A nanobody against a bacterial nucleotidyltransferase domain

The starting design is a nanobody that lies across a bacterial nucleotidyltransferase domain-containing protein, with its CDR2 loop against a helix and its CDR3 loop beside a cluster of acidic residues. All structures and outcomes here are computed, and no measured affinity supports them.

Target: MVDATVMSAIRAYLDQVREAGIHVSRAVLFGSHARGQGGPDSDIDLVVIAPEFDPRPDRELVRRLWRVRATSDSRIEPIAAGVRQWEREDGSALLELARREGVEVG

Starting nanobody: QVQLVESGGGLVQPRGSLRLSCAASGFVSSIYSYSWYRQAPGKEREMVSTILLSIDFENYSDSVKGRFTISRDNAKNTVYLHMNSLKPEDTAVYYCNAKALYGDPWGQGTQVTVSS

The predicted pose of the binder on its target:
């Protein structure tokens, strides 16, 4: 039950991330908006999954995600994850939470 | 649960410096990032700086880039905002925010006033 304007903002953000050269394969919304408890001022907690982030996201690629948020929607709080990193169920508590409770988005 | 307490605000002259502190307590091992925000009267709250704990990454808004530095003392579970070359437009209440498992706690805020 994610608000339609939030979904639209996420899709626009992901399109801009792709235009910046990151091949987003999946994205997972978690936090208050994924639980249907988000308001208009709530952060949009978003895992961005792409092969460029394997085996671990580096600083330059993470900085690119944050640059895109600045020109897109500043509520977005991006978390970078590699495709293999996401599939391996590694020990990251944040990624485990997103896998368990998140909503896949565009 | 995580609690955040800011300190270090005050009145400072233009071009002066100030260091804000954000002390975290409680389940601090659940924190994966800290941010500083600020809000001036009549304006929307804006991000100032963010530090991610899982990688060595810091981000700054354009308005403070080159003047402010975010840093962390792991032993004290404290995040700092080192503010240099302060300007009257930096006058605001500064808030510490953390992203943690199952919560995004905020501090109470600390006032920074840069006199003209």
């Amino acid at each position: 039950m994610v608000d339609a304007t939030v979904m639209s903002a996420i899709r626009a953000y992901l399109d801009q991330v792709r235009e910046a050269g990151i091949h987003v394969s999946r994205a997972v919304l978690f936090g208050s908006h994924a639980r249907g408890q988000g308001g208009p001022d709530s952060d949009i907690d978003l895992v961005v999954i792409a092969p460029e982030f394997d085996p671990r996201p580096d600083r330059e690629l993470v900085r690119r995600l944050w640059r895109v948020r600045a020109t897109s929607d500043s509520r977005i709080e991006p978390i970078a994850a590699g495709v293999r990193q996401w599939e391996r169920e590694d020990g990251s508590a944040l990624l485990e939470l997103a896998r368990r409770e998140g909503v896949e988005v565009g | 649960q995580v609690q955040l307490v800011e300190s270090g605000g005050g009145l400072v002259q233009p071009r002066g410096s100030l260091r804000l502190s954000c002390a975290a307590s409680g389940f601090v091992s659940s924190i994966y990032s800290y941010s500083w925000y600020r809000q001036a009267p009549g304006k929307e709250r804006e991000m100032v700086s963010t530090i991610l704990l899982s990688i060595d990454f810091e981000n700054y808004s354009d308005s403070v880039k080159g003047r402010f530095t975010i840093s962390r003392d792991n032993a004290k579970n404290t995040v700092y905002l080192h503010m240099n070359s302060l300007k009257p437009e930096d006058t605001a209440v500064y808030y510490c925010n953390a992203k943690a498992l199952y919560g995004d706690p905020w501090g109470q805020g600390t006032q920074v006033t840069v006199s003209s």

Numbering is sequential along each chain, not by an antibody scheme. Replacements are always in the binder, and its contact partners are always target residues. The binder's Thr50, Phe57 and Asn59 gather around target Trp66, while its Lys99 forms salt bridges with target Asp43 and Asp45. Each design is built on, and compared with, the best so far, called the incumbent.

The first design is p.Phe57Val/p.Leu101Val. Phe57 rests on target Val62, Arg63 and Trp66, and Leu101, in CDR3, on Ala93. The result is a large predicted loss, with no reliable binding mode. Valine probably covers too little of the helix, though either replacement could be responsible.

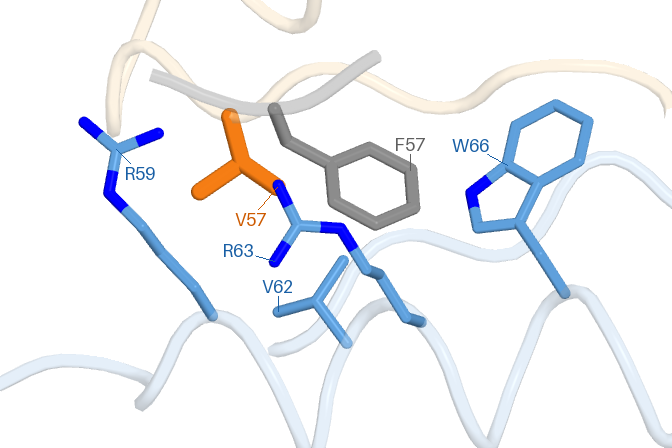
The p.Phe57Val site with target Arg59, Val62, Arg63 and Trp66; in the close-ups, old side chains are gray, new ones orange and target residues blue. Dashes in these pictures mark polar contacts in a single prediction; the discussion ignores those that don't recur across predictions.

In p.Asp56Asn/p.Phe57Asn/p.Tyr102Met, the same ring changes along with Asp56, which holds target Arg59 by a salt bridge and a backbone hydrogen bond, and Tyr102, which has no steady partner. It ranks far worse and finds no settled placement. Removing both a charge and a hydrophobic surface plausibly loosens CDR2.

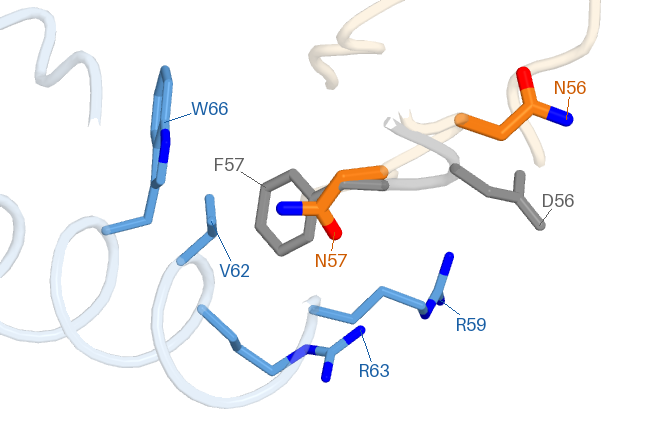
The p.Phe57Asn/p.Asp56Asn sites, overlaid on the earlier pose, with target Arg59, Val62, Arg63 and Trp66.

Next, p.Tyr32Trp/p.Lys99Tyr alters a CDR1 residue lying on target Leu94 and the lysine that pairs with Asp43 and Asp45. A large predicted loss follows, without a credible complex. Tyrosine cannot offset the acidic cluster's charge, and tryptophan may crowd its site.

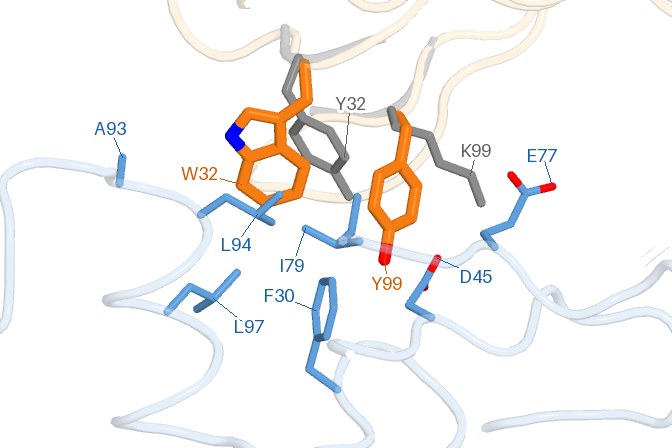
The p.Lys99Tyr/p.Tyr32Trp sites, overlaid on the earlier pose, with target Asp45, Glu77, Ile79 and Leu94.

With p.Ile55Val/p.Leu101Gly/p.Asp104Thr, the residues replaced touch target Val62, touch Ala93, and sit near the like charges of Asp43 and Asp45, respectively. This design ranks better and becomes the incumbent. Val55 reaches Arg59 as well as Val62, while Gly101 and Thr104 only graze the target. Binder Lys99 adds a salt bridge to Glu77, and framework Tyr37 and Glu44 meet Asp43 and Asp41, although Glu58 loses its bridge to Arg59. Relief of charge repulsion is a reasonable explanation, but no replacement is tested alone.

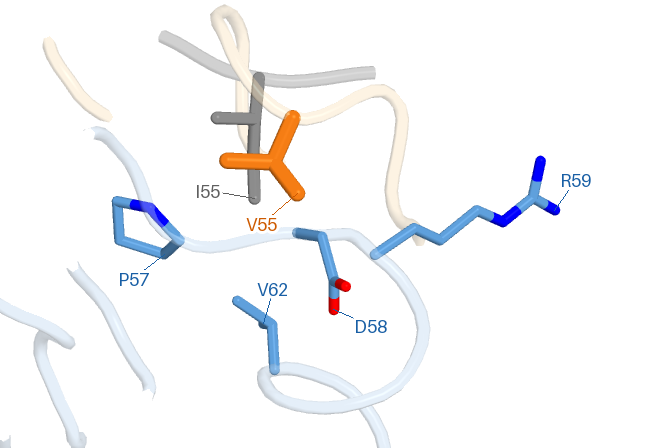
The p.Ile55Val site with target Pro57, Asp58, Arg59 and Val62.

The design p.Leu52Ile/p.Val55Ile changes two CDR2 residues, one brushing target Val62 and Trp66, the other lying against Arg59 and Val62. It brings a predicted gain and is carried forward. Both keep their partners and binder Asp56 loses its backbone hydrogen bond to Arg59, so the contacts do not explain the improvement.

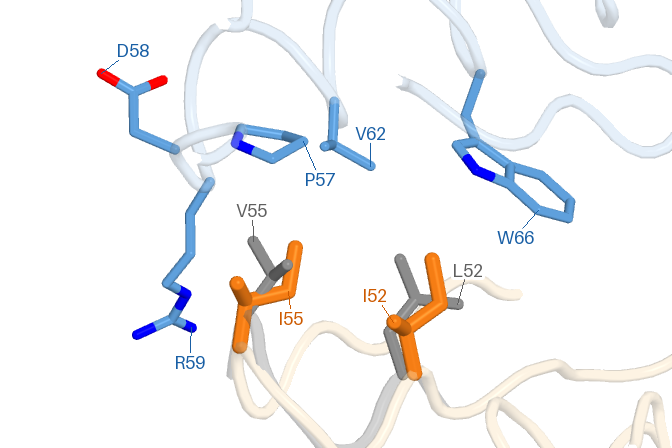
The p.Val55Ile/p.Leu52Ile sites with target Arg59, Val62 and Trp66.

In p.Phe57His/p.Asn97Pro/p.Gly101Leu, Phe57 leaves its helix site, Asn97 a faint contact with target Asp43, and Gly101 a backbone hydrogen bond to Arg100. The design ranks far worse and cannot be placed reliably. Histidine is smaller and more polar than phenylalanine, and proline may distort the base of CDR3.

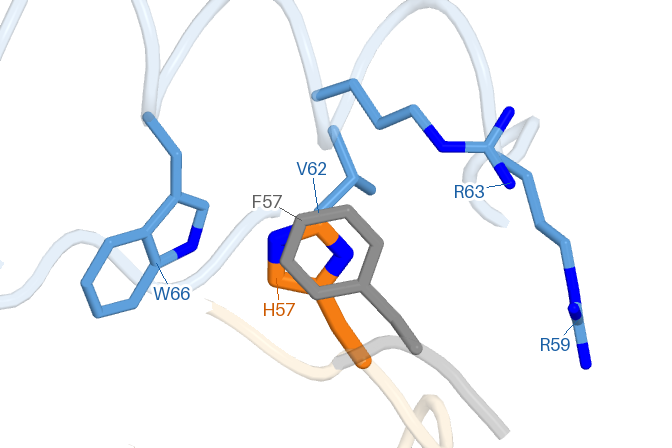
The p.Phe57His site with target Arg59, Val62, Arg63 and Trp66.

Then comes p.Thr50Ser/p.Ile52Asp/p.Thr104Arg. Thr50 contacts target Trp66, Ile52 lies at the edge of Val62 and Trp66, and Thr104 skims Phe30 and Asp45. The predicted loss is large, and the complex is undefined. Aspartate beside a hydrophobic patch is a likely cost, which could mask any benefit from arginine near the acids.

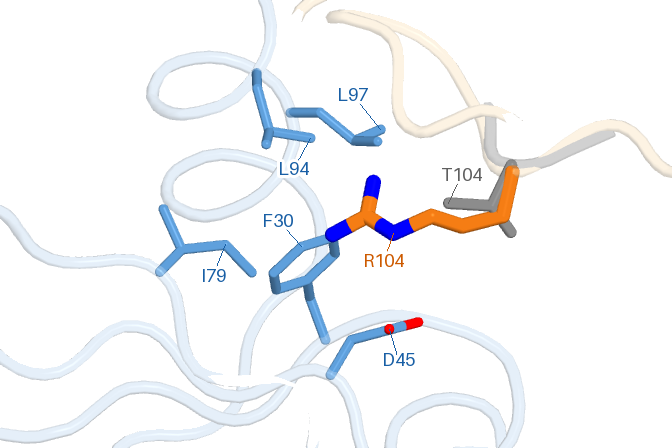
The p.Thr104Arg site, overlaid on the earlier pose, with target Phe30, Asp45 and Leu94.

The pair p.Ile55Val/p.Gly103Glu replaces the isoleucine on target Arg59 and Val62 and a CDR3 glycine just reaching Leu97. It ranks far worse, with no dependable pose. Since Val55 has already been tolerated, suspicion falls on glutamate, which adds bulk and charge near a leucine.

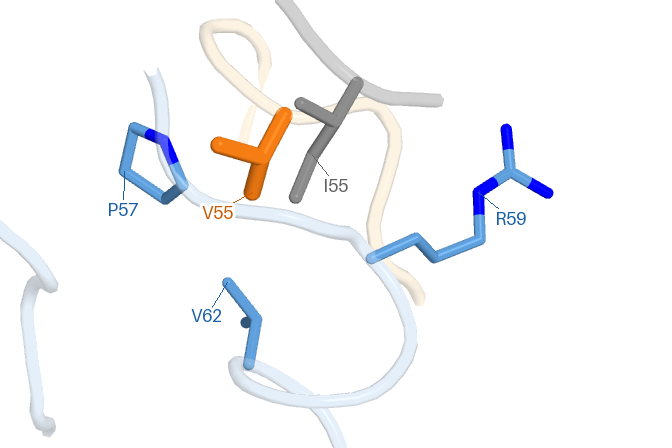
The p.Ile55Val site with target Pro57, Arg59 and Val62.

In p.Val28Thr/p.Ile55Val, the same isoleucine changes together with a CDR1 valine that has no regular target contact. A predicted gain makes this the incumbent. Thr28 also lacks a partner, but Val55 now touches Asp58, Arg59 and Val62, with a backbone hydrogen bond to Arg59. Binder Ile52 settles on Trp66 and Glu44 on Pro40. The shorter side chain may let the loop sit closer, though Thr28 could contribute indirectly.

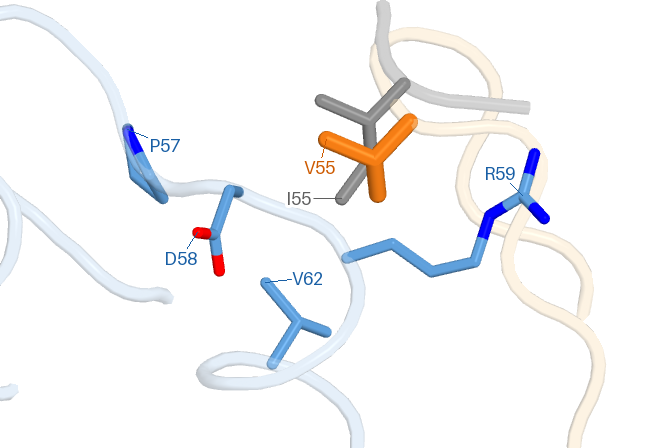
The p.Ile55Val site with target Pro57, Asp58, Arg59 and Val62.

The design p.Tyr32Gln/p.Asp56Gly exchanges a ring lying on target Ile79 and Leu94 and an aspartate now only grazing Arg59. It ranks far worse. Gln32 retains Leu94 but not Ile79, and binder Glu44 leaves Pro40. Reduced hydrophobic coverage may be the cause, or glycine may make CDR2 too flexible.

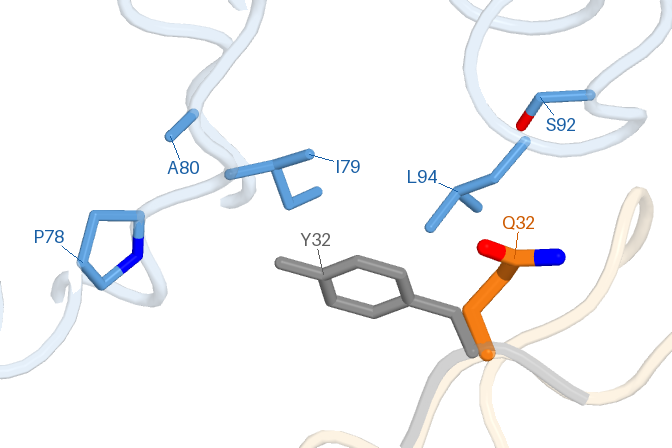
The p.Tyr32Gln site with target Pro78, Ile79, Ala80 and Leu94.

With p.Thr50Ile/p.Phe57Tyr, both replaced residues touch target Trp66, and Phe57 also spans Arg59, Val62 and Arg63. The ranking is essentially unchanged, so the incumbent stays. Both new side chains keep the same partners, suggesting that a six-membered aromatic ring serves here with or without a hydroxyl.

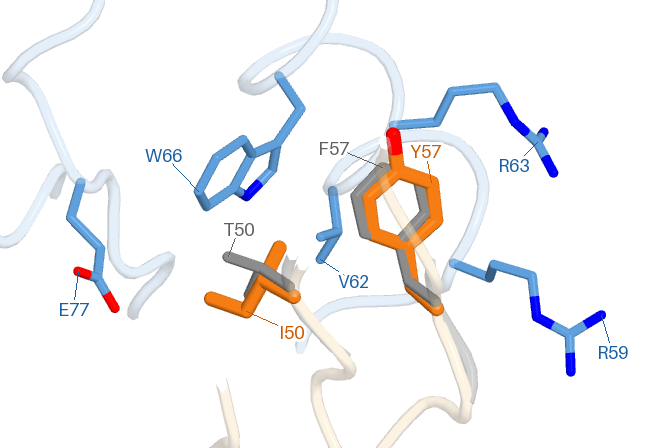
The p.Phe57Tyr/p.Thr50Ile sites with target Arg59, Val62, Arg63 and Trp66.

In p.Tyr32Trp/p.Val55Ile/p.Gly101Leu, the affected contacts are Tyr32 with target Ile79 and Leu94, Val55 with Asp58, Arg59 and Val62, and Gly101, lightly, with the helix around Leu94. The outcome is a large predicted loss and an unresolved complex. Ile55 has been accommodated before, so crowding near Leu94 is the likelier cause.

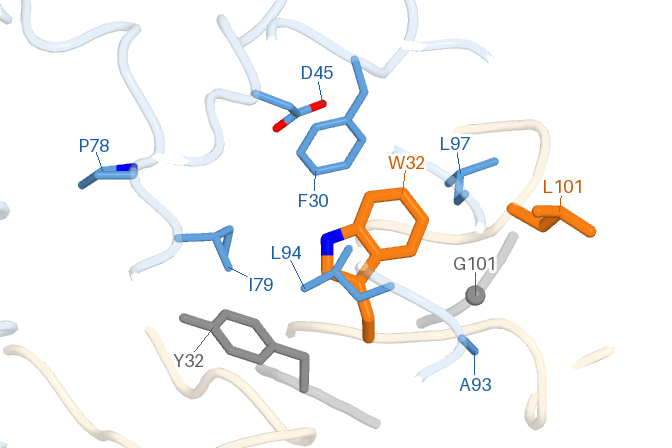
The p.Tyr32Trp/p.Gly101Leu sites with target Ile79, Ala93, Leu94 and Leu97.

Next, p.Tyr32Arg/p.Asn59Met/p.Ala100Ile changes that tyrosine, an asparagine on target Trp66, and an alanine lightly touching Leu94 and Leu97. It ranks far worse. Arg32 and Met59 keep their predecessors' partners, but Ile100 has none and the nanobody shifts. CDR2 gains hydrogen bonds to Arg63, while binder Tyr37 loses Asp43 and Glu44 loses Pro40. The new bonds apparently fail to compensate for the lost framework contacts.

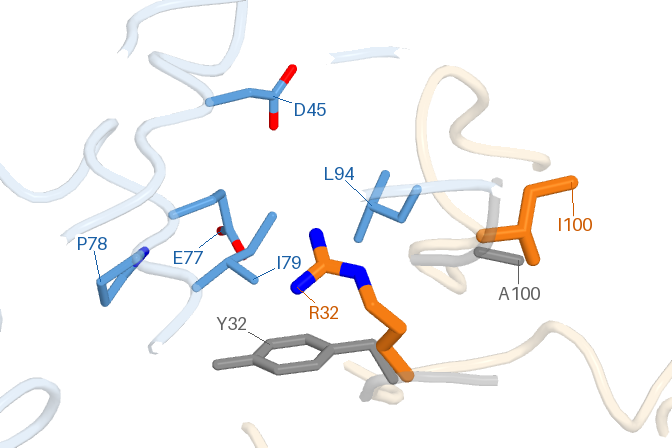
The p.Tyr32Arg/p.Ala100Ile sites, with the old binder overlaid on the new pose, near target Glu77, Ile79 and Leu94.

The design p.Tyr32Phe/p.Phe57Met/p.Lys99His alters the rings on target Leu94 and Trp66 and the lysine bridging Asp43, Asp45 and Glu77. A large loss is predicted, and no convincing arrangement emerges. Histidine is shorter than lysine and mostly neutral, and methionine lacks a flat face, so either could account for it.

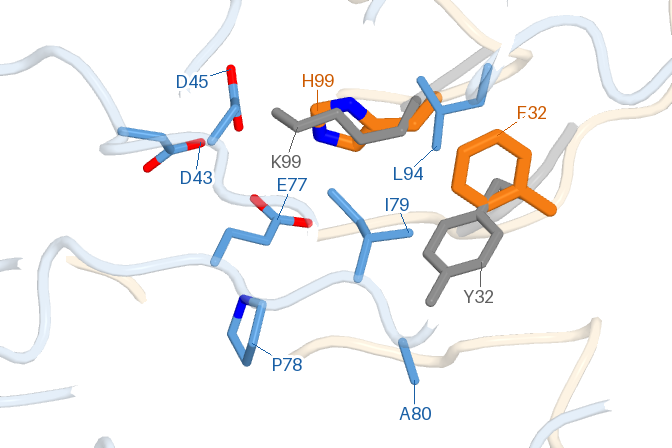
The p.Lys99His/p.Tyr32Phe sites, overlaid on the earlier pose, with target Asp43, Asp45, Glu77 and Leu94.

In p.Ser33Ala/p.Phe57Leu, the serine has only a marginal contact with target Glu77, whereas the phenylalanine spans the helix from Arg59 to Trp66. The design ranks far worse, with its placement uncertain. Unless the serine matters more than it appears to, hydrophobicity alone seems insufficient at position 57.

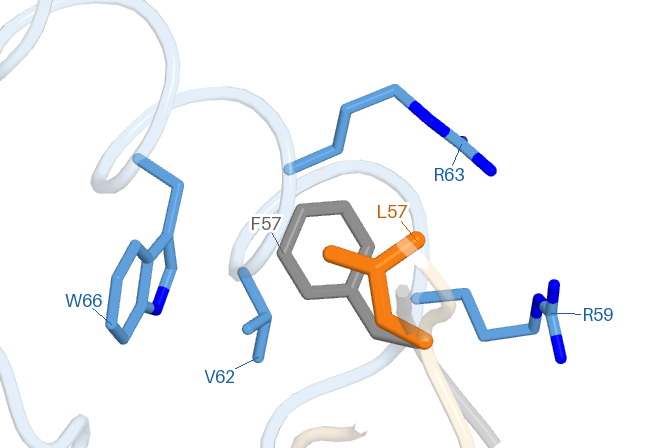
The p.Phe57Leu site with target Arg59, Val62, Arg63 and Trp66.

The pair p.Val55Leu/p.Gly101Leu replaces the valine against target Asp58, Arg59 and Val62 and the glycine skirting Ala93, Leu94, Leu97 and Arg100. Again the predicted loss is large. Leu55 keeps only Val62, Leu101 meets Ala93 and Leu97, and the nanobody moves. Binder Glu58 regains its salt bridge to Arg59, but Tyr32, Tyr37 and Glu44 each lose packing. The added bulk may prop the surfaces apart.

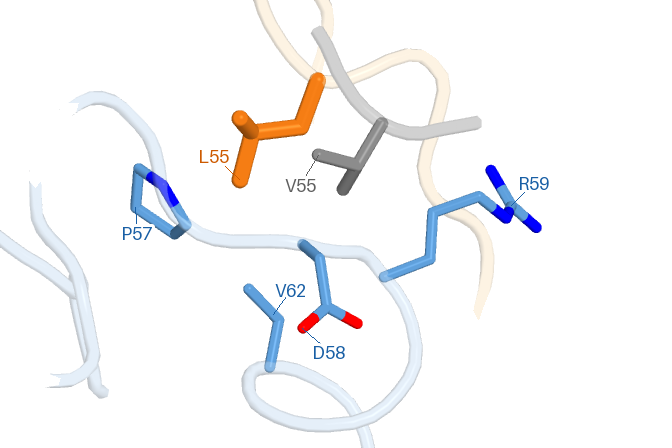
The p.Val55Leu site with target Pro57, Asp58, Arg59 and Val62.

With p.Gly101Pro/p.Tyr102Trp, that glycine changes alongside a tyrosine that brushes target Leu97. This ranks far worse. Pro101 lies on Ala93 and Leu94, Trp102 has no steady partner, and framework Tyr37, Glu44 and Arg45 lose packing on Asp43, Pro40 and Asp41. Filling position 101 again seems to cost contacts elsewhere.

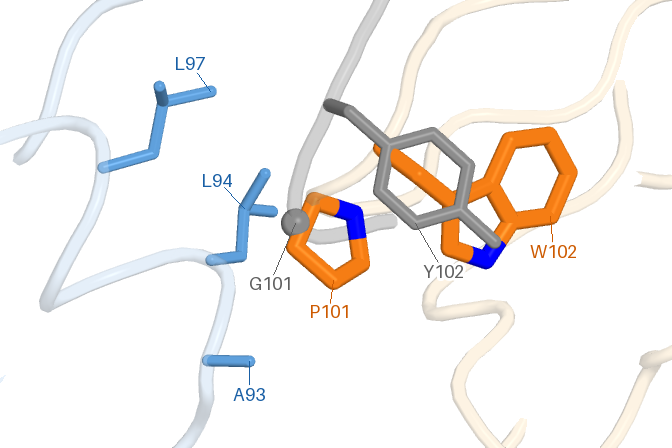
The p.Gly101Pro/p.Tyr102Trp sites with target Ala93, Leu94 and Leu97.

In p.Ser33Met/p.Val55Ala/p.Asp56Tyr, the serine and aspartate graze target Glu77 and Arg59, and the valine fits against Asp58, Arg59 and Val62. A large predicted loss results, with no trustworthy pose. Alanine may underfill its site while the larger side chains crowd theirs, but the effects cannot be separated.

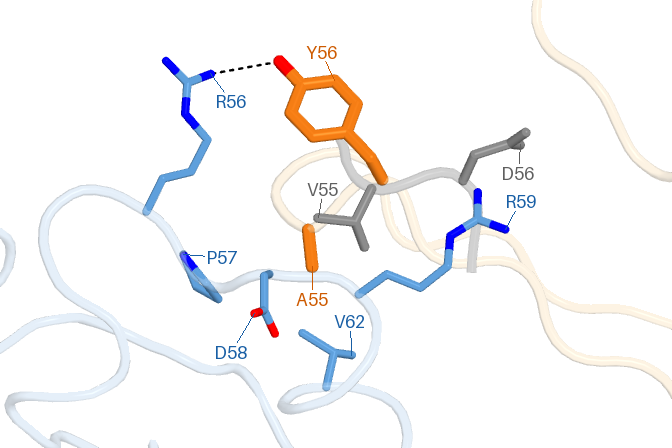
The p.Val55Ala/p.Asp56Tyr sites with target Asp58, Arg59 and Val62.

The best design overall carries p.Val28Thr/p.Leu52Ile/p.Ile55Val/p.Leu101Gly/p.Asp104Thr. It ranks far better than the start, and its interface is predicted with confidence.

Final nanobody: QVQLVESGGGLVQPRGSLRLSCAASGFTSSIYSYSWYRQAPGKEREMVSTIILSVDFENYSDSVKGRFTISRDNAKNTVYLHMNSLKPEDTAVYYCNAKAGYGTPWGQGTQVTVSS

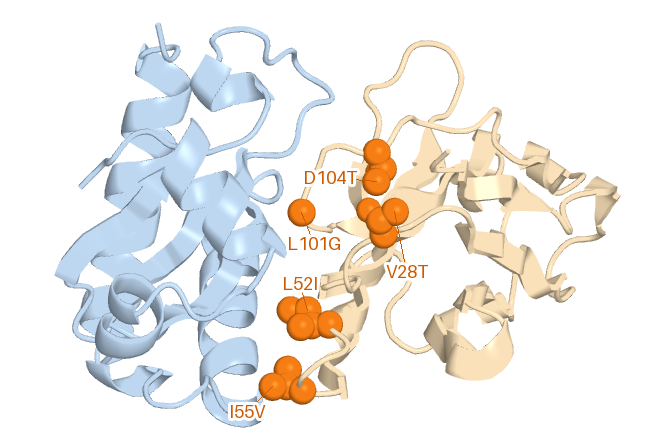
The final complex, with the target pale blue, the binder pale orange and side chains that differ from the start as orange spheres.

On the target helix from Arg59 to Trp66, the predictions favor phenylalanine or tyrosine at binder position 57, valine or isoleucine at 55, and support around Trp66 from Met47, Thr50, Ile52 and Asn59. They favor lysine at 99 for target Asp43, Asp45 and Glu77, and tyrosine at 32 for Ile79 and Leu94. Glycine at 101 and a neutral residue at 104 accompany a fit in which framework Tyr37, Glu44 and Arg45 reach the target loop from Pro40 to Asp43. Because replacements come in groups, individual preferences remain inferences. The changes to avoid appear to be removing the six-membered ring at 57 or the charge at 99, placing acids at 52, 103 or 104, and adding bulk near target Leu94 at the expense of the framework contacts.